Q: A tyrosine sits beside an arginine on a helix of the target, a universal stress protein from Halostella, close to a strand and its flanking loops. What are the sequences?

Target: MLYLVGTDSVHTSADICDYLESRLDGDDVVGIAVVESGGGTAERDRREALNVLRVRLSAVATVGTAVRNGTVAEELREAIAERDADELVVCSRRGGPGANLGPGGSVGDLIADPPLPVTVVPRSP

Starting minibinder: SNRVVLEQGGKIVTVPADLDTALEVLEYLPLFPVKIYAGRAEKDFAEKVVREFRKYSKKKREIEIIVQ

Predicted complex (target, then binder):
């Protein structure tokens, strides 16, 4: 299966890995982090988040990563279609900064009207 | 396997057996009825999710638990 992972931080990536690490067995993972605004600092933070996925999941999966620019929900929908992903994995907004499940152009739009199966992983405090 | 599947209008969201995450997801789902698919090991968790949701949700929602 091809899992598309949406992440925005090292913390989010770690929580997603805590869930996926025991569930993957030679699957494909593509990590997507979206830069909505900000300069090179935001892009660096996103690349660090994606590196957590590569470091932690490469023993159990084939891991690719990409940084995209735009609105989180729009870029994730596009990446899902472009990669022909089988499942989206994202983290809840409770317990930390980062992902927002609320309405609008956030991850919440994908949960409310998913184009594919979505898994929402708990966020640690 | 320590998770439940929430289904609305043929679309699915999977949640690990974490009460707060399941309640958060249920609050965002717009379509009714919502079905919660649970294995036998997750039946009590699914029932707890529905009970807690109905205590605090302002929205009247039909939710059905399907034990597999």
């Amino acid at each position: 299966m091809l899992y598309l992972v949406g992440t925005d931080s090292v913390h989010t990536s770690a929580d997603i890995c805590d869930y996926l690490e025991s569930r993957l067995d030679g699957d494909d993972v593509v990590g997507i982090a979206v830069v909505e605004s900000g300069g090179g600092t935001a892009e660096r933070d996103r690349r660090e988040a994606l590196n957590v996925l590569r470091v932690r999941l490469s023993a159990v999966a084939t891991v690719g990563t990409a940084v995209r620019n735009g609105t989180v929900a729009e870029e994730l929908r596009e990446a899902i279609a472009e990669r022909d992903a089988d499942e989206l994995v994202v983290c809840s907004r409770r317990g930390g900064p980062g992902a927002n499940l609320g309405p609008g152009g956030s991850v919440g739009d994908l949960i409310a009207d998913p184009p594919l199966p979505v898994t929402v992983v708990p966020r640690s405090p | 396997s320590n998770r439940v599947v929430l289904e609305q209008g043929g679309k699915i969201v999977t949640v690990p057996a974490d009460l707060d995450t399941a309640l958060e997801v249920l609050e965002y789902l717009p379509l009714f009825p919502v079905k919660i698919y649970a294995g036998r090991a997750e039946k009590d968790f699914a029932e707890k999710v529905v009970r807690e949701f109905r205590k605090y949700s302002k929205k009247k929602r039909e939710i059905e638990i399907i034990v597999q």

A: Every structure and binding outcome here is a prediction from modelled complexes, not a measurement. The binder's second strand pairs with target V118 and V120, while its first helix lies against neighbouring loops. Substitutions always refer to the binder.

Q: Binder K11 forms a salt bridge with target D113 and contacts P114, T21 rests on target V120, and E24 touches target R93 and L101. How would K11R/T21S/E24K change engagement?

A: Predicted engagement weakens sharply. No reliable bound arrangement emerges, so contacts cannot apportion the blame.

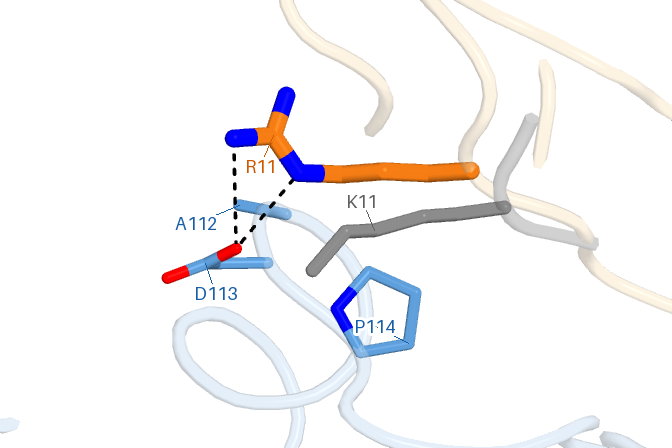
K11R near target A112, D113 and P114, with old side chains gray, new ones orange and target residues blue. Here and below, any dashes link polar atoms that lie close in one sampled model; a bond that most other predictions lack is treated as absent in the text.

Q: On the first strand, R3 hydrogen-bonds to target Y19 near R23; loop residue D18 touches target P122. What happens with R3E/D18H?

A: Binding probably improves, making this the current lead. E3 keeps the hydrogen bond and forms a salt bridge with target R23, while H18 still touches P122. Turning repulsion into attraction plausibly helps, though the substitutions come together.

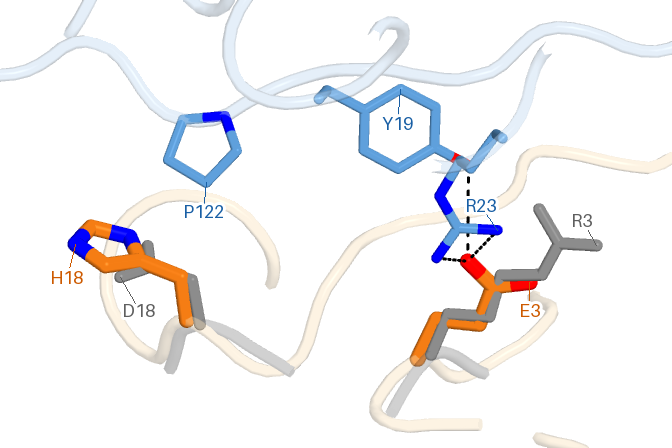
R3E and D18H with target Y19, R23 and P122.

Q: I12 pairs with target V118 and leans on P117; G9 and I36 have no lasting contact. Does G9A/I12L/I36L weaken the interaction?

A: No, it is predicted to tighten, and all three carry forward. L12 keeps the backbone pairing but leaves target P117. The contacts don't explain the gain.

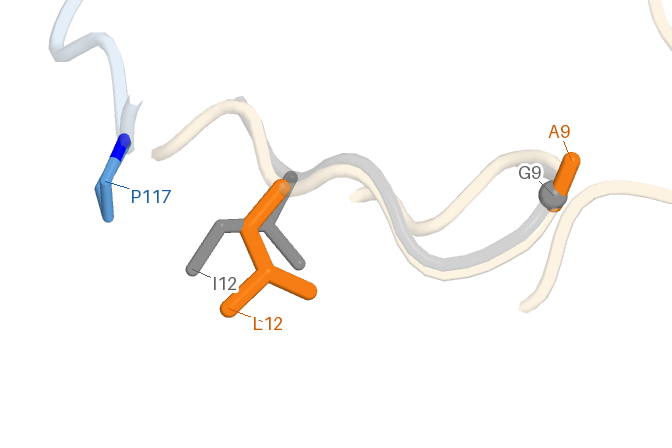
I12L and G9A with target P117.

Q: Neither L6, on the first strand, nor E42, in a loop, steadily touches the target. Characterise the effect of L6F/E42L.

A: Favourable: modelled binding improves, and the current lead takes both. Neither new residue engages the target, but E3 now also packs against target Y19, so the benefit may be indirect.

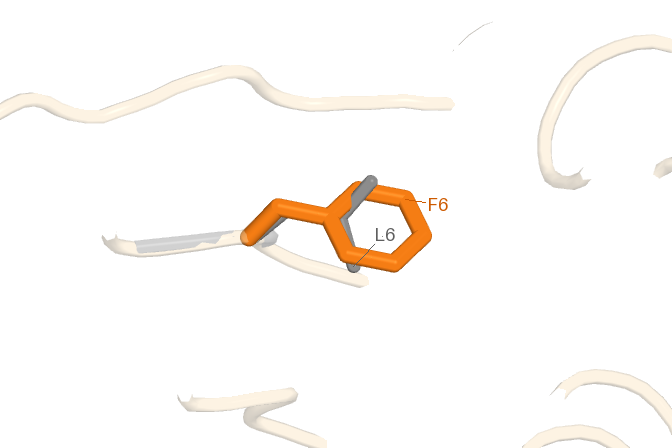
L6F, with no target residue close enough to draw.

Q: E24 lies against target S92 and R93, its helix neighbour Y28 covers target L101, G108 and I111, and P30 meets target A112. Is binding lost with E24R/Y28R/P30V?

A: Yes, predicted binding falls steeply. R24 hydrogen-bonds to the target backbone at R93 and G95 and touches L101, R28 retains only G108, and V30 grazes A112. Arginine probably covers this nonpolar patch less well than tyrosine.

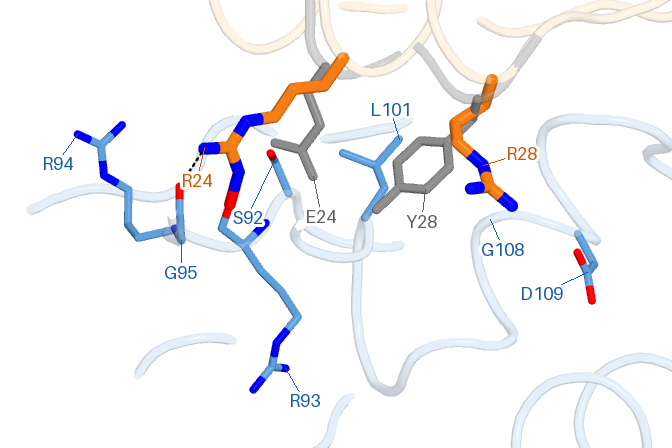
Y28R and E24R with target S92, R93, L101 and G108.

Q: L12 pairs with target V118, and E24 hydrogen-bonds to the backbone of target R93. Is L12F/E24L tolerated without loss of affinity?

A: No, much of the predicted affinity is lost. F12 still pairs, but L24 moves to target P103. Binder Q8, T21 and Y28 lose target A112, V120 and I111 respectively, suggesting a wider shift.

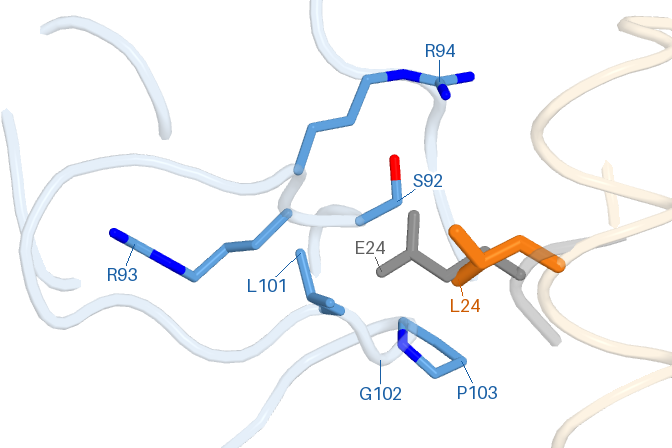
E24L with target S92, R93 and P103.

Q: Q8 hydrogen-bonds to the backbone of target A112, and helix residue E27 brushes target G98. How would Q8E/E27I change engagement?

A: It weakens greatly in the model. E8, unable to donate that hydrogen bond, only skims target A112, while I27 settles on P97 and L101. Either change could be responsible.

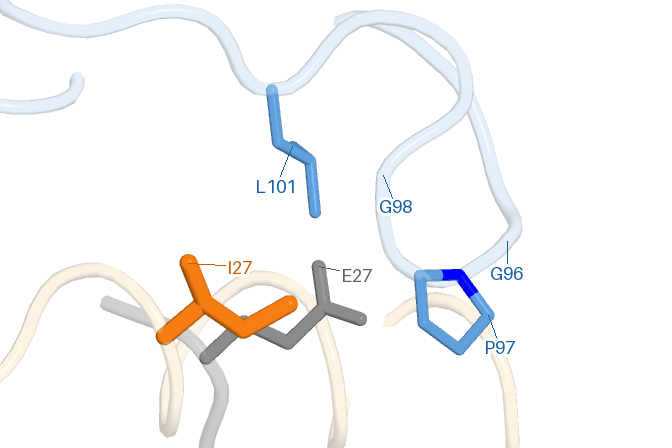
E27I with target P97, G98 and L101.

Q: V13 packs against target I111, T21 against target V120 and P122, and V25 against target V120. What happens with V13L/T21S/V25T?

A: Binding probably deteriorates severely, and no convincing complex forms. Reshaping this snug nonpolar cluster while making it more polar is a plausible cause. T21S also featured in the first step, but never alone.

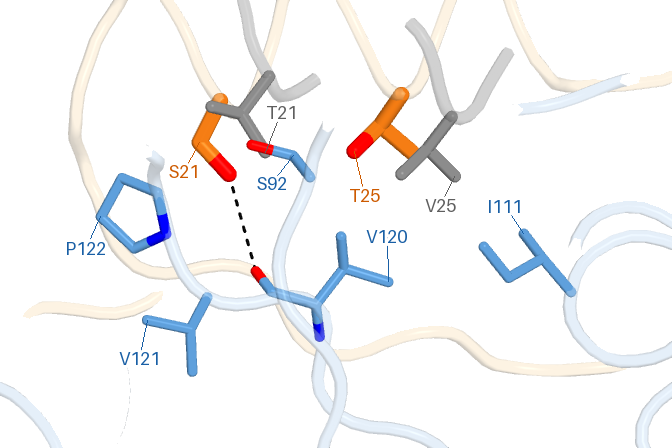
T21S and V25T with target I111, V120 and P122.

Q: P16, on the pairing strand, nestles against target Y19, V121 and P122, while E27 brushes target G98. Does P16F/E27R weaken the interaction?

A: Yes, the predicted weakening is large. F16 keeps target Y19 and P122 but not V121, R27 reaches L101, and binder E24 stops packing on target R93. Proline's compact, rigid ring may fit better here.

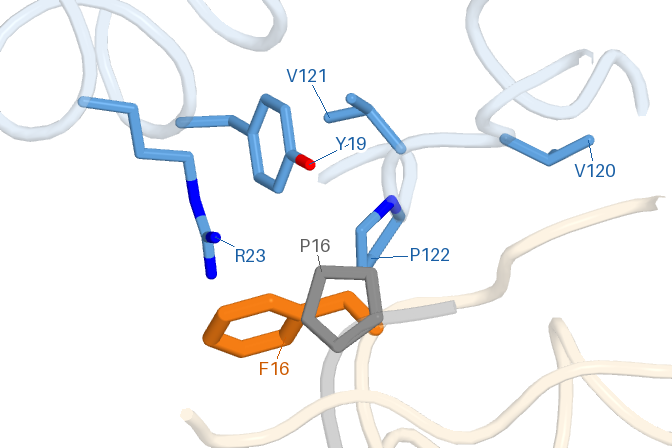
P16F with target Y19, V121 and P122.

Q: E24 sits on target S92 and R93, E27 near target G98, and loop residue L29 on target I111. Characterise the effect of E24S/E27K/L29I.

A: Unfavourable: computed binding suffers. S24 only grazes target G96 and P97, while K27 and I29 make no steady contact. Binder Q8 gains a hydrogen bond to target I111's backbone, apparently too little compensation.

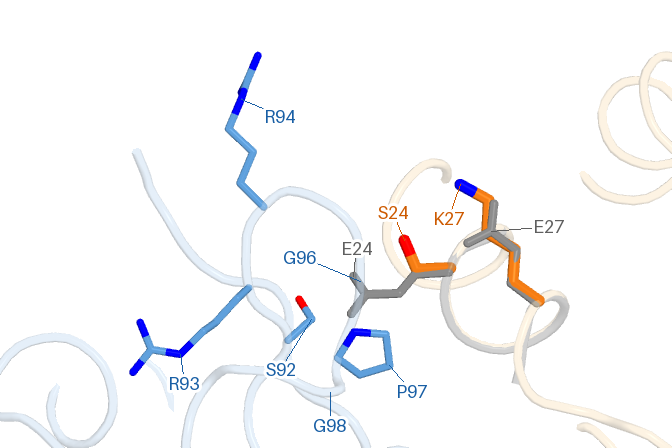
E24S and E27K with target S92, R93, G96, P97 and G98.

Q: Return to P16, against target Y19, V121 and P122, and E27, beside target G98. Is binding lost with P16D/E27Q?

A: Yes, predicted binding declines. D16 keeps target Y19 and P122 and adds a salt bridge with R23, while Q27 touches L101. The new charge pair may not repay losing proline's shape or E27's charge.

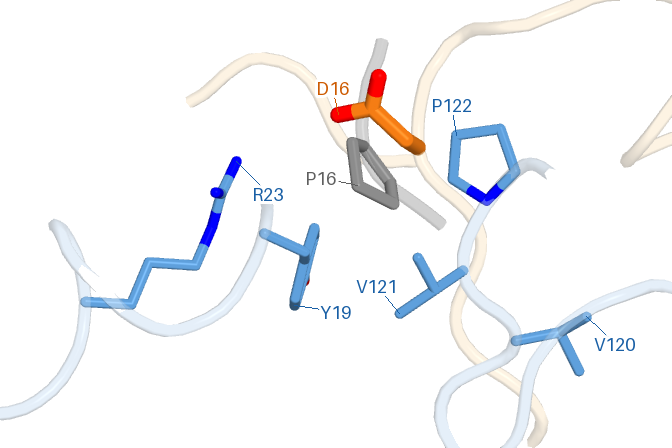
P16D with target Y19, R23, V121 and P122.

Q: Loop residues G39 and R61, and D44 in the second helix, have no steady target contact. Is G39S/D44R/R61L tolerated without loss of affinity?

A: Yes, and predicted affinity even improves, giving a new current lead. None engages the target. Binder V25 gains target I111 as L29 leaves it, and Q8 loses its hydrogen bond to target A112, which therefore seems dispensable. The cause of the gain is unclear.

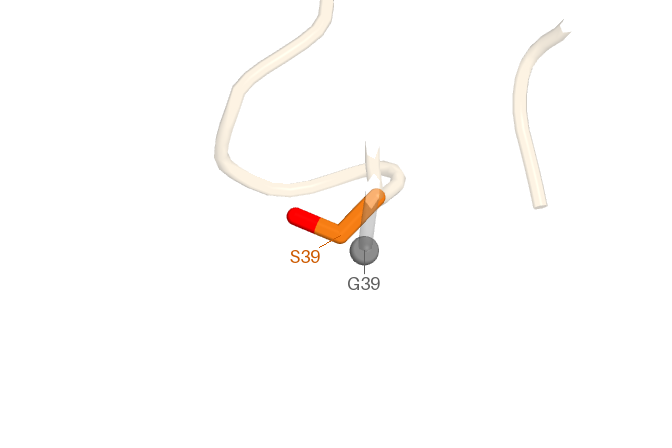
G39S, with no target residue within drawing range.

Q: In the first helix, D20 skims target R94, and V25 packs against target I111 and V120. How would D20Y/V25A change engagement?

A: Modelled engagement is much weaker. Y20 reaches target G96 and P97, but A25 leaves V120 and scarcely reaches I111. Alanine, like threonine earlier, offers less nonpolar surface than valine, which may explain the loss.

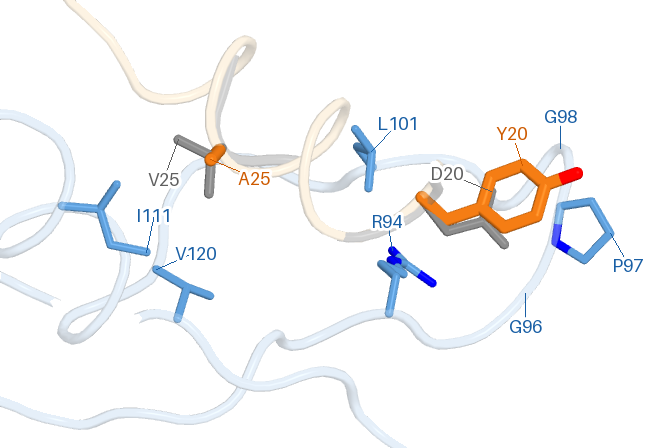
D20Y and V25A with target R94, G96, P97, I111 and V120.

Q: H18 touches target P122, while R54, in the second helix, has no lasting contact. What happens with H18D/R54Y?

A: Binding probably stays about level, and the current lead stands. D18 also touches target P122, and Y54 stays clear. This hints that R3E mattered more than D18H earlier.

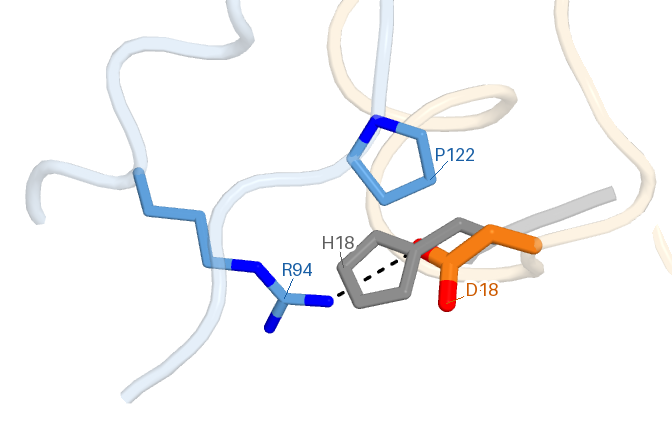
H18D with target R94 and P122.

Q: E3 engages target Y19 and R23; E24 hydrogen-bonds to target S92 and R93 and packs on both and L101. Does E3A/E24I weaken the interaction?

A: No, the predicted interaction is essentially unaffected, and neither is kept. A3 loses its contacts, but I24 packs on target S92, R93, G96 and P97. Binder D20 and L23 gain target P97, and binder E27 forms a salt bridge with target R93. These gains may offset the losses.

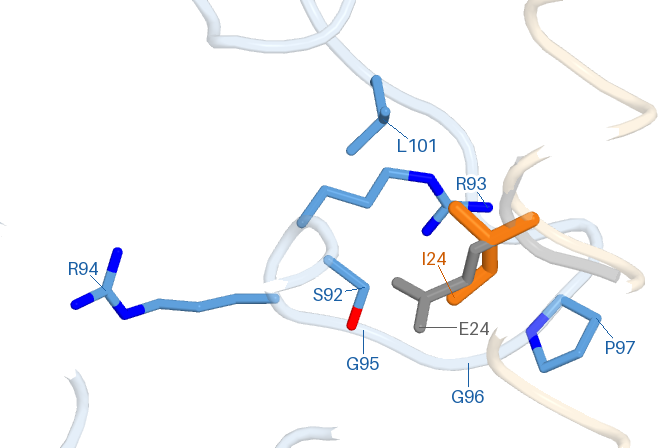
E24I with target S92, R93, G96, P97 and L101.

Q: T14 pairs with target V118 and V120 and rests on T119; Y28 covers target L101, G108 and I111. Characterise the effect of T14E/Y28Q.

A: Unfavourable: predicted binding suffers. E14 keeps the pairing and hydrogen-bonds to target T119, but approaches the like-charged E87. Q28 retains only target I111, which binder V25 loses. Repulsion and thinner packing could both contribute.

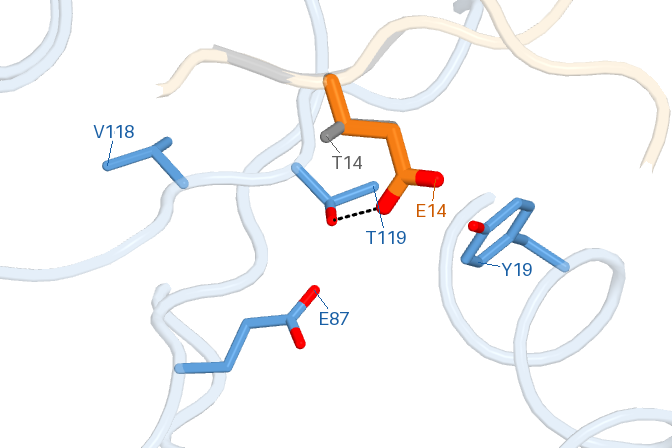
T14E with target E87, V118 and T119.

Q: Which design is best overall?

A: The one carrying R3E/L6F/G9A/I12L/D18H/I36L/G39S/E42L/D44R/R61L. It is predicted to bind far better than the start, with a confidently modelled interface.

Final design: SNEVVFEQAGKLVTVPAHLDTALEVLEYLPLFPVKLYASRALKRFAEKVVREFRKYSKKKLEIEIIVQ

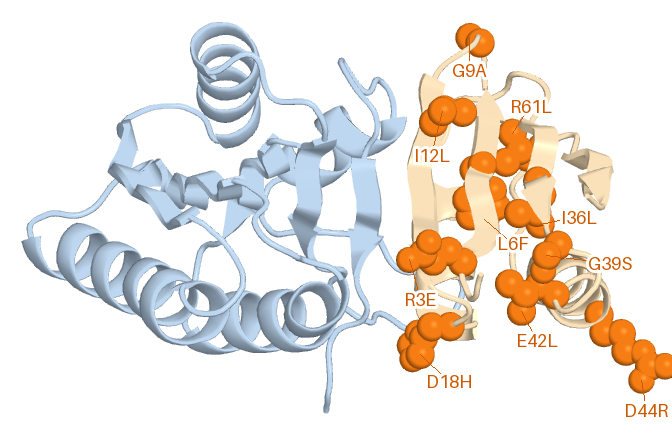
The final complex, with the target pale blue, the binder pale orange and side chains differing from the start as orange spheres.

Q: What does this target want from a binder?

A: The predictions favour a strand whose positions 12 and 14 pair with target V118 and V120, backed by nonpolar packing from binder V13, T21 and V25 on target I111 and V120. They favour aromatic Y28 over target L101, G108 and I111, and compact prolines at 16, against target Y19 and P122, and 30, against target A112.

Around that core, they favour lysine at 11 facing target D113, and glutamate at 3 facing target R23, though that bridge appears replaceable. Position 24 seems to need packing against target S92 and R93, which glutamate and isoleucine both supply. Position 18 looks permissive.

They disfavour smaller or more polar residues at 21 and 25, arginine or glutamine at 28, an acid near target E87, and replacing P16 or E27. Because every step combines substitutions, these individual preferences remain inferences.